Side-chain edits to an antibody Fv directed at a Chloroflexota N-acetyltransferase

A protein surface crowded with charges poses a difficult problem for a binder. Every charged group that is covered must give up some of its surrounding water, and that cost is recovered only if a suitable partner lies at the right distance and angle. The site considered here, on an N-acetyltransferase from a Chloroflexota bacterium, mixed arginines and aspartates with small and aliphatic residues across strands, helices and loops.

The target sequence, which may represent a single domain, was: MNDTPGEGPRIVDAPDAGRYEARLDGQLVGFSEYRLRQDRIIFVHTVVLPEFEGRGFGSRLAAGALDDARARGLSVVPRCPFIAAYIRGHPAYADLVSGSAGEGPAQPAVD

The starting Fv was: VH: QVQLVQSGAEVKKTGSSVKVSCKASGYDIGKIGIHWVRQAPGQALEWMGHFIPNLNTTKYNDKFKGRVTLTVDRSMSTAYMELSSLRSEDTAMYYCKTRVPRRDYWGQGTMVTVSS VL: DIVMTQSPDSLAVSLGERATINCKSSQSLYDEDDDINSLTWYQQKPGQPPKLLIYWSNKRASGVPDRFSGSGSGTDFTLTISSLQAEDVAVYYCQNTDDDPPTFGQGTKVEIK

Modelled complex:
Amino acid sequence: MNDTPGEGPRIVDAPDAGRYEARLDGQLVGFSEYRLRQDRIIFVHTVVLPEFEGRGFGSRLAAGALDDARARGLSVVPRCPFIAAYIRGHPAYADLVSGSAGEGPAQPAVD
Amino acid sequence: QVQLVQSGAEVKKTGSSVKVSCKASGYDIGKIGIHWVRQAPGQALEWMGHFIPNLNTTKYNDKFKGRVTLTVDRSMSTAYMELSSLRSEDTAMYYCKTRVPRRDYWGQGTMVTVSS
Amino acid sequence: DIVMTQSPDSLAVSLGERATINCKSSQSLYDEDDDINSLTWYQQKPGQPPKLLIYWSNKRASGVPDRFSGSGSGTDFTLTISSLQAEDVAVYYCQNTDDDPPTFGQGTKVEIK
């Protein structure tokens, strides 16, 4: 693999496959599967391929996917444990999540 | 600030067409898109369609049988709704609204009056 | 199309009392992938565009007072105003916000008794 600093994988939407993909020099290194609805995106499963683990590519994938969801005006439903954990560690994305969807009475959303 | 500003009121004859504009500021109309909703006097809200320019996806309420055309001019940040073959039942307030899920931005409405 | 039916068509409620509006959909609005019901409530005052109150059946939109709450699941939903105030006089609409067409209920007019 190319270890050139600063470039990292390119994060792209693959709507036919229902996922965001992280690609390094054209090679798939990880993906984040989603279900798309009219007003929200449900992240269901995230994988960094084993030979690419430990290089921060999962975090790059999460950031790229969440940035794109924001640009598209979508709320985020983080059913994927990896995306959920990433959001907890990066409060700048908390506004994409409208509380605990499906957990009963909710506190008011924070803008 | 997100703002949607619609064109002014229209008086039209049965059988003609109307084109309502909706100018967006404060967000990217090409990525988020627009819904169109109408409300006849004293009646319920009625969804007409939406356009998502980034996905080149348009959906229409079949009730209108192809009489509605939704377009976006991204260079002018303006959405358009054209309704053809106007009938008296098309007399209504026409609204554009954003697709932003947690913030609800509506145009001020455009009254279209159709008379024979 | 999903038919949205509200009840009652109108109601009169004394200031400070509870107002309850029901909405029934002809098909379930529940999505098991995220446990969300795609049901939206709007408030509309005369001469104004509708204002979002509740999304996903029970989430208050930004700036909506906590006297407004939504409940229900599947096909049966309720909007509750726990202590009606003068500024709450309006017509209330439910809408299925599932995919096409996102149909509206016929509206419920709320008045001060």

Nothing was measured in the laboratory: every structure and every outcome was computed. Numbering ran sequentially along each chain rather than following an antibody scheme. Binder residues are labelled heavy or light, and residues without a chain label belong to the target. Each mutant was built on, and compared with, the best design so far, called the template.

(1) In silico, light D31Y greatly lowered predicted affinity for the target. In the starting design, light Asp31 of CDR-L1 formed salt bridges with Arg37 and Arg40. The mutant could not be placed on the target with any certainty, so the contacts of the tyrosine were unknown. The likely inference was that these arginines needed a compact anion, for which a bulky, neutral ring was a poor substitute.

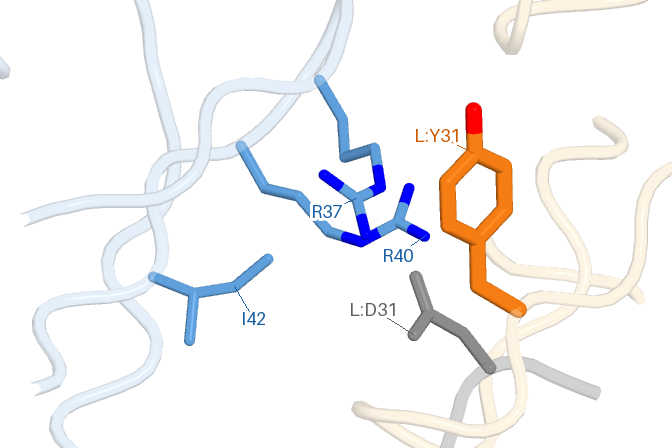
Light D31Y with target Arg37, Arg40 and Ile42, showing the old side chain in gray, the new one in orange and the target residues in blue. Throughout, dashed lines are the polar contacts of just the one model drawn; the text goes by what most predictions agree on, which may be fewer bonds.

(2) The mutant combining heavy I32V with light D33N, D34E and N58Q seemingly had lower predicted affinity than the template. Light Asn33 lost the aspartate's salt bridge to Arg37. Light Glu34 paired with Arg79 instead of Arg40, while light Asp35 lost its own bridge to Arg79. Heavy Val32 no longer rested against Arg72 and Gly73, and light Gln58 only grazed Ala101. Disturbed charge pairing was a plausible cause, although no edit was isolated.

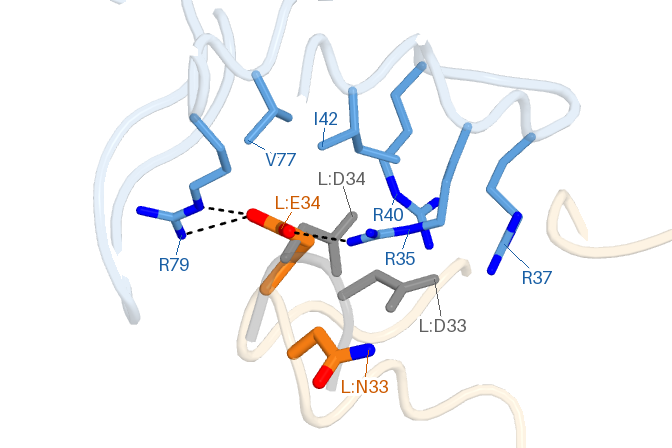
Light D34E and D33N with target Arg35, Arg37, Arg40 and Arg79.

(3) When introduced into the template, heavy V100H impaired modelled binding. Valine and histidine alike made only marginal contact with Gly73 from CDR-H3, so the local contacts did not explain the result. The cost may have come from the accompanying shift of the Fv, which parted light Asp34 and Asp35 from Arg79 and light Tyr55 from Ser98.

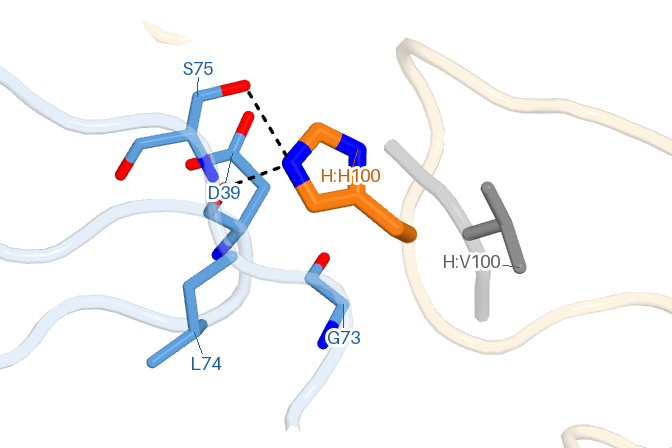
Heavy V100H with target Asp39, Gly73, Leu74 and Ser75.

(4) As a variant of the template, heavy K31V was predicted to be a much weaker binder. Heavy Lys31 of CDR-H1 had lain against helical Ala71, and the mutant gave no reliable arrangement of the complex. A short, branched valine lacks both the reach and the charge of lysine, but that modest original contact hardly explained so large a loss.

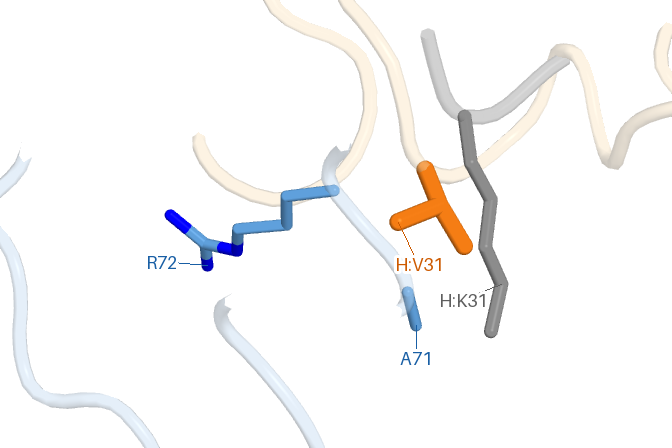
Heavy K31V with target Ala71 and Arg72.

(5) It appeared that light D33L, I36V, S62T and D98E left computed affinity about where it was. Light Leu33 traded the salt bridge to Arg37 for packing against Arg35, Ile42 and Val44, while the longer light Glu98 reached from CDR-L3 to pair with Arg37 and Arg40. Light Val36 still met Arg40, and light Thr62 stayed outside the interface. Light Asp35 lost Arg79 as the heavy chain gained helix contacts. Gains and losses may have cancelled, and the template was kept.

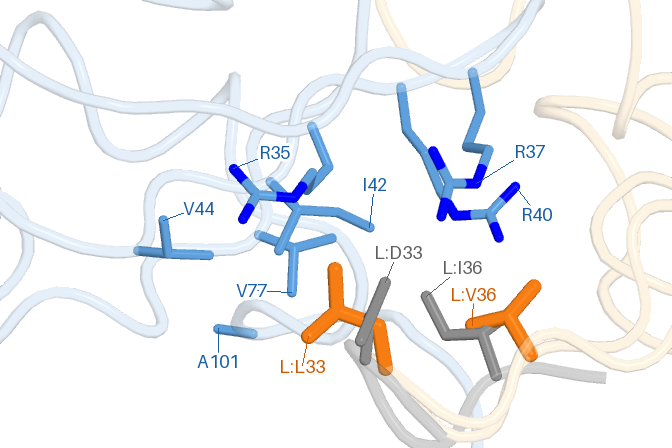
Light D33L and I36V with target Arg35, Arg37, Arg40, Ile42 and Val44.

(6) In silico, light D33Y, D35E, I36F and D98S together lowered expected affinity. Light Tyr33 hydrogen-bonded to Arg35 but gave up the bridge to Arg37, and light Glu35 scarcely reached Arg79 despite keeping its charge. Light Phe36 lay against Val77 and Ser100 rather than Arg40, while light Ser98 remained peripheral. Unlike the preceding mutant, this one gained no salt bridge to offset those lost, which may explain the difference.

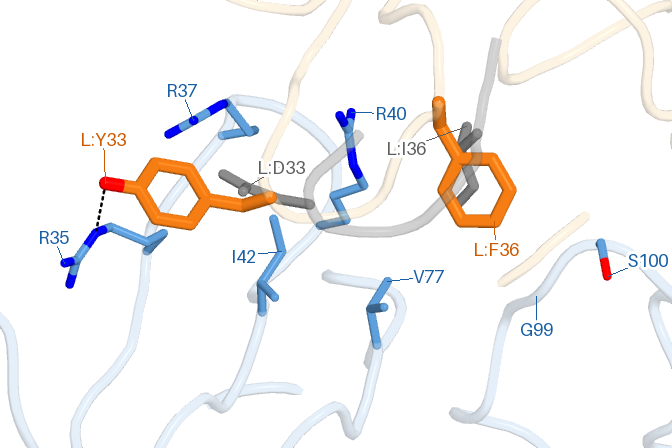
Light D33Y and I36F with target Arg35, Arg37, Arg40, Val77 and Ser100.

(7) The predicted affinity of the light I36V mutant was seemingly lower than that of the template. Shortening the side chain by one carbon loosened its contact with Arg40. The Fv moved, gaining heavy-chain contacts at Arg70 and Ala71 but losing the bonds from light Asp34 and Asp35 to Arg79. Isoleucine probably helped to seat CDR-L1, and the companion edits in mutant 5 may have masked the cost of valine.

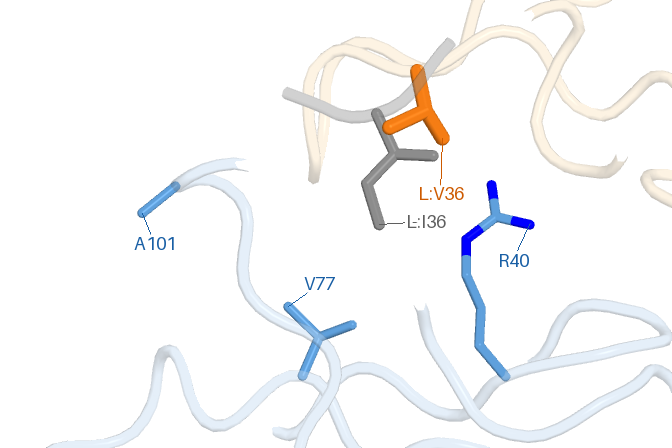
Light I36V with target Arg40, Val77 and Ala101.

(8) When introduced together, heavy I52L, N54D and L55K and light S38D improved predicted binding. In CDR-H2, heavy Leu55 had only brushed Arg72, whereas the lysine formed a salt bridge with Asp13. Light Asp38 turned a hydrogen bond to Arg40 into a salt bridge. These pairings presumably outweighed the like charges they brought together, heavy Lys55 near Arg72 and light Asp38 near Asp39. Heavy Leu52 and Asp54 made no persistent contact. All four edits passed into the new template, with their separate contributions unresolved.

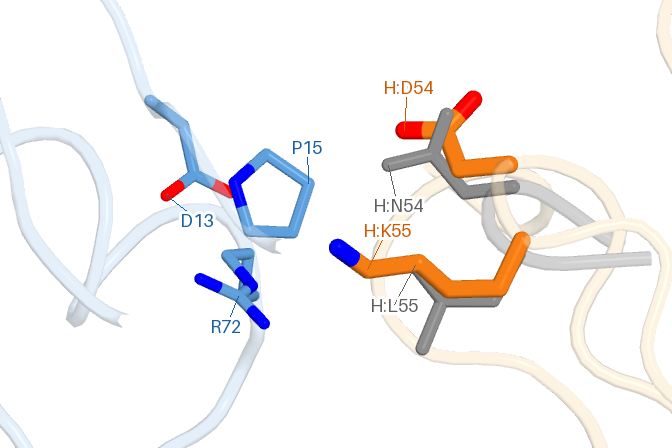
Heavy L55K and N54D with target Asp13, Pro15 and Arg72.

(9) As a variant of this template, the mutant with heavy R99M, V100I and R102N and light P102N was a weaker binder in the model. Heavy Met99 packed against Gln38 but could not replace the arginine's salt bridge to Asp39, and heavy Asn102 lost the contact with Asp95. Heavy Ile100 remained marginal, while light Asn102 gained a hydrogen bond to Gln38. Removing positive charge opposite the target's aspartates was the likeliest liability.

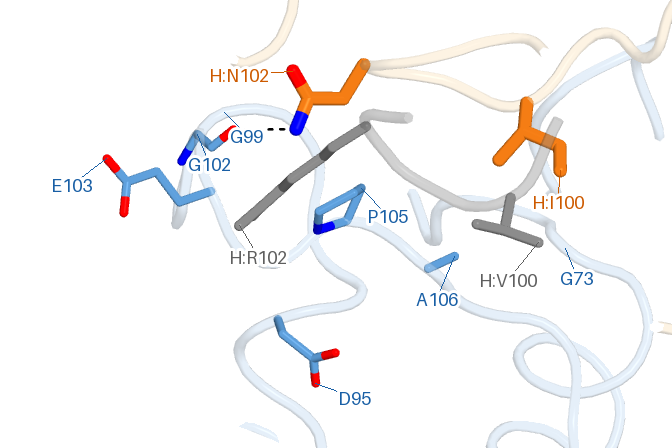
Heavy R102N and V100I with target Gly73, Asp95 and Gly99.

(10) It appeared that heavy R99M with light D33N, D35E and S62D left predicted affinity far lower. Heavy Met99 again forfeited the bridge to Asp39. Light Asp33 had paired with Arg35 and Arg37 in this template, but the asparagine made only a backbone hydrogen bond to Arg35. Light Glu35 largely lost Arg79, and light Asp62 found no partner. New bridges from light Asp34 to Arg35 and Arg37 apparently could not repair losses spread over both chains.

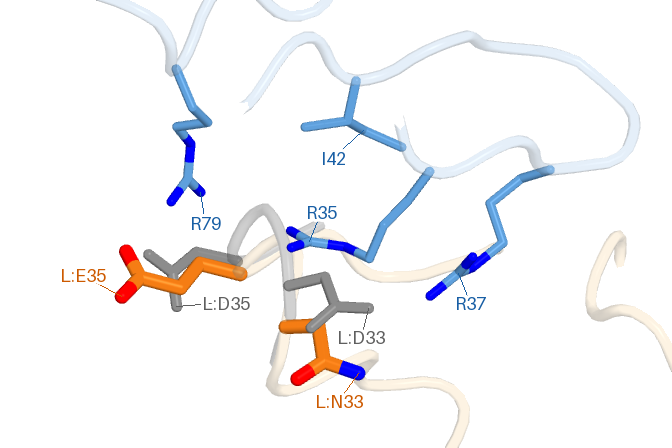
Light D33N and D35E with target Arg35, Arg37, Ile42 and Arg79.

(11) In silico, light D38Y did not appreciably alter predicted affinity. The aspartate had paired with Arg40 while lying close to the like charge of Asp39; the tyrosine packed against both, with the Fv in a different orientation. Added packing and relief of repulsion may have balanced the lost salt bridge. The template retained light Asp38.

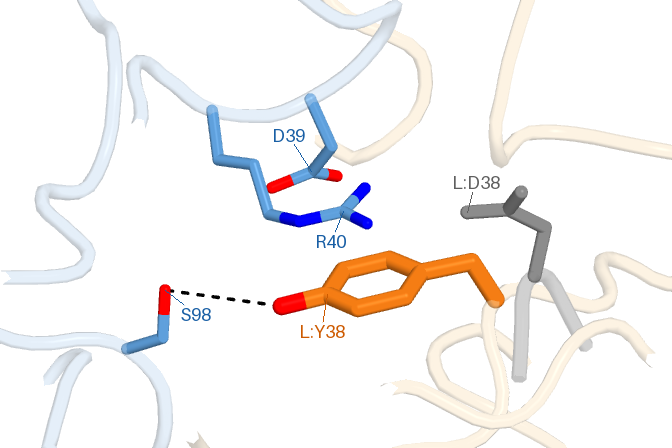
Light D38Y with target Asp39, Arg40 and Ser98.

(12) The mutant carrying heavy I32T and R102K with light D34L and I36P seemingly had far lower computed affinity than the template. Light Leu34 kept contact with Ile42 but lost the salt bridge to Arg40 and the backbone bond to Arg79. Light Pro36 exchanged packing against Arg40 for a backbone hydrogen bond, and light Asp31 also lost its bridge to that arginine. Heavy Thr32 loosened from Arg72, and heavy Lys102 left Asp95. Depriving Arg40 of carboxylate partners probably contributed.

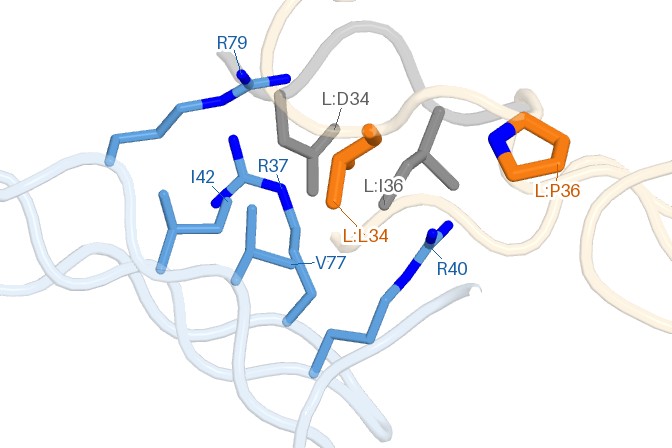
Light D34L and I36P with target Arg37, Arg40, Ile42 and Arg79.

(13) When introduced into the template, heavy I32V with light D34S and K59N had essentially no effect on modelled binding. Light Ser34 hydrogen-bonded to Arg40 and lay against Ile42 and Val77, suggesting that a small polar residue could stand in for aspartate. Heavy Val32 kept Arg72, and light Asn59 gave up only faint contacts. Heavy Arg99 lost its bridge to Asp39, perhaps offset by gains such as a bond from heavy Arg102 to Ser75. These edits were not carried forward.

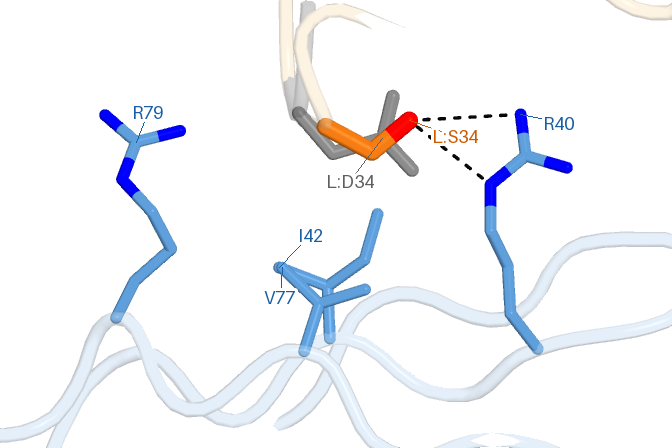
Light D34S with target Arg40, Ile42, Val77 and Arg79.

(14) As a variant of the template, heavy G33F was predicted to be a stronger binder. The CDR-H1 glycine had made no lasting contact, whereas the phenyl ring lay against Gln38, plausibly filling vacant space beside that loop. As the Fv adjusted, heavy Tyr27 met Ala71 and Gly73, heavy Arg99 packed against Asp39, and light Asp38 moved away from that same aspartate. This single edit entered the template.

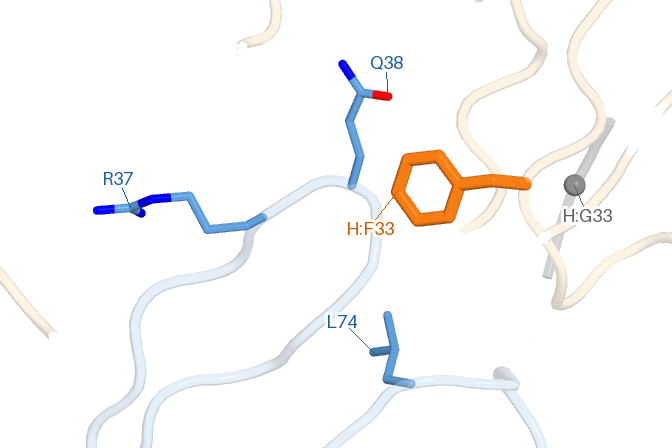
Heavy G33F with target Arg37, Gln38 and Leu74, the previous binder superimposed on the new pose.

(15) It appeared that heavy Y27V and V100Q with light D34Y and W56D left expected affinity much lower. Heavy Val27 lost Ala71 and Gly73, and heavy Gln100 only skimmed Gly73. Light Tyr34 offered packing in place of polar bonds to Arg40 and Arg79. Light Asp56 bridged to Arg40 and bonded to Ser98, but surrendered the tryptophan's broad packing and its hydrogen bond to Asp39. Light Asp31 and Asp33 also lost salt bridges. An added acid was evidently insufficient compensation.

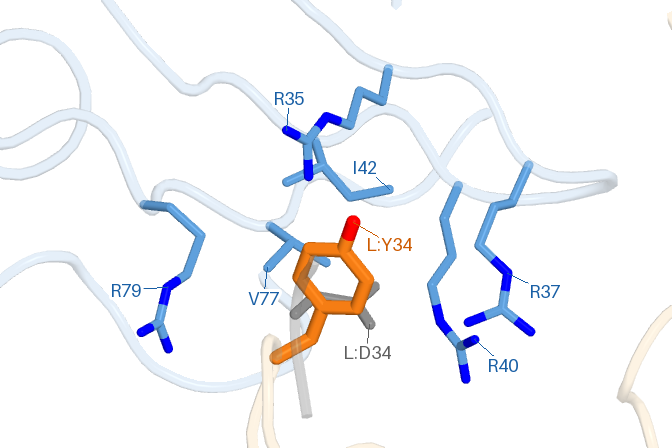
Light D34Y with target Arg40, Ile42, Val77 and Arg79.

(16) In silico, heavy K31T, F33W and R102Y with light D34S reduced predicted affinity. Heavy Thr31 kept Arg72 but lost Ala71 and the salt bridge that the lysine had by then formed with Asp68. Heavy Trp33 still met Gln38, although heavy Tyr27 lost its packing. Heavy Tyr102 gained contacts with Ser98 and Ala106 to Pro108, and light Ser34 behaved as before. Since that serine had been tolerated once and heavy K31V had been costly, the lysine's removal was a reasonable suspect.

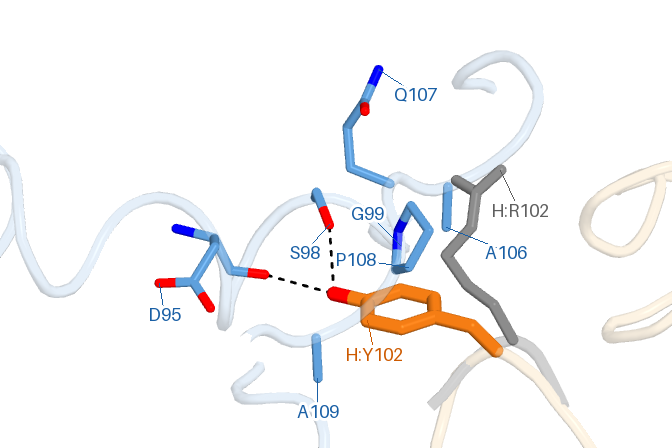
Heavy R102Y with target Ser98, Ala106, Gln107 and Pro108, the previous binder superimposed on the new pose.

(17) The mutant with heavy I32F, R99M, V100R and R102H seemingly had much lower modelled affinity than the template. Heavy Met99 lost Asp39, and neither heavy Arg100 nor heavy His102 engaged the target, so an arginine one position along did not restore the bridge. Heavy Phe32 covered Arg72 and Gly73, while heavy Tyr27 lost Ala71 and Gly73, possibly because the rings competed for the same patch.

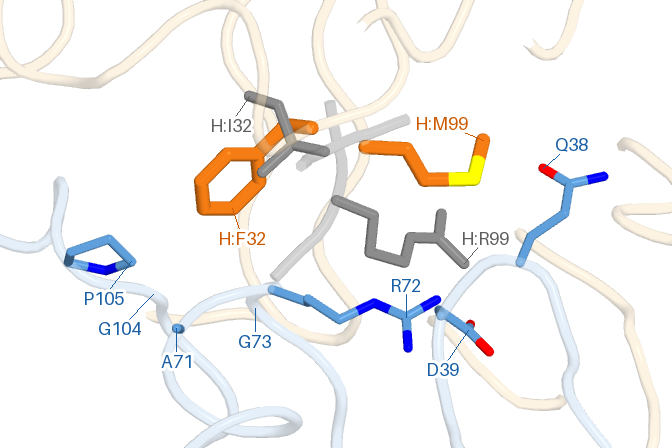
Heavy I32F and R99M with target Gln38, Asp39, Arg72 and Gly73.

(18) When introduced into the template, heavy P101R with light N58S and P102Q improved predicted binding. Heavy Pro101 had rested on Gly73, Leu74, Ser75 and Leu96. The arginine kept Gly73, added a main-chain hydrogen bond to it and formed a salt bridge with Asp95, despite approaching Arg70. Light Gln102 hydrogen-bonded to Gln38, and light Ser58 stayed clear of the target. The polar gains presumably outweighed the lost packing, though no edit could be credited alone. All three were retained.

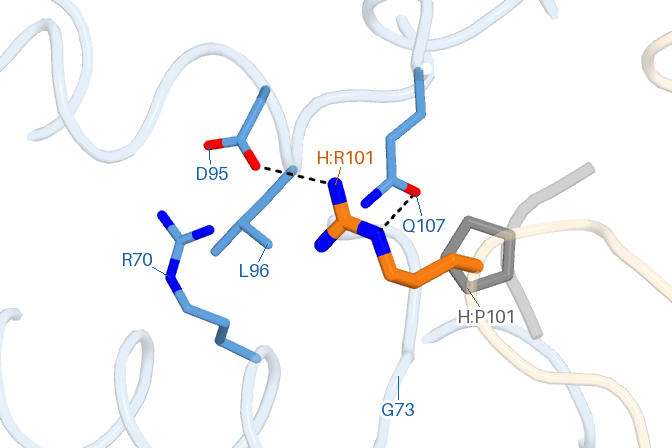
Heavy P101R with target Arg70, Gly73, Asp95 and Leu96, the previous binder superimposed on the new pose.

The best design thus carried heavy G33F, I52L, N54D, L55K and P101R with light S38D, N58S and P102Q. It was predicted to bind far better than the starting Fv, and its interface was modelled with confidence.

Its sequence was: VH: QVQLVQSGAEVKKTGSSVKVSCKASGYDIGKIFIHWVRQAPGQALEWMGHFLPDKNTTKYNDKFKGRVTLTVDRSMSTAYMELSSLRSEDTAMYYCKTRVRRRDYWGQGTMVTVSS VL: DIVMTQSPDSLAVSLGERATINCKSSQSLYDEDDDINDLTWYQQKPGQPPKLLIYWSSKRASGVPDRFSGSGSGTDFTLTISSLQAEDVAVYYCQNTDDDPQTFGQGTKVEIK

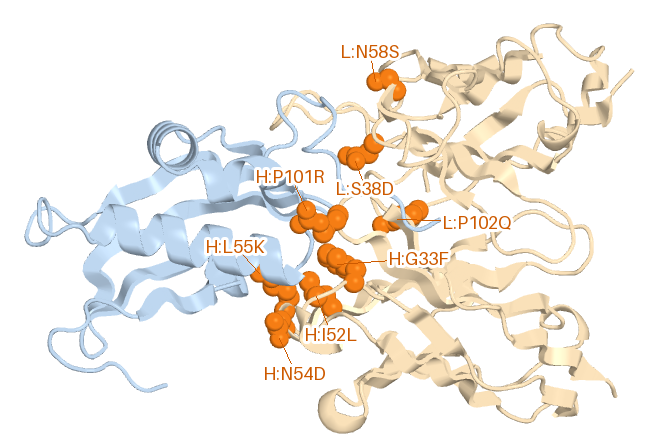
The final complex, with the target in pale blue, the binder in pale orange and the side chains that differ from the start as orange spheres.

Overall, the predictions favored an acidic CDR-L1 facing Arg35, Arg37, Arg40 and Arg79, with aspartates at light positions 31, 33, 34, 35 and 38. Single edits supported light Asp31 and the packing residue light Ile36 most directly. Light 38 also accepted tyrosine, and in particular combinations light 33 accepted leucine and light 34 serine. Beside this loop, light Trp56 supplied a broad aromatic surface over Asp39, Arg40, Ser75 and Ser98.

On the heavy chain, the predictions favored long, basic side chains opposite the target's aspartates: heavy Lys31 at Asp68, heavy Lys55 at Asp13, heavy Arg99 at Asp39 and heavy Arg101 at Asp95. They also favored a phenyl ring at heavy 33 against Gln38, accompanied in the best design by a hydrogen bond from light Gln102, with heavy Tyr27 covering Ala71 to Gly73 and heavy Asp54 pairing with Arg72.

The clearest edits to avoid were light D31Y and heavy K31V, followed by light I36V and heavy V100H. Heavy R99M, light D35E and larger residues at light 34 always accompanied lower predicted affinity, although only in combination with other edits. What the predictions rewarded at this site was charge delivered at the right position and reach, with close packing around it.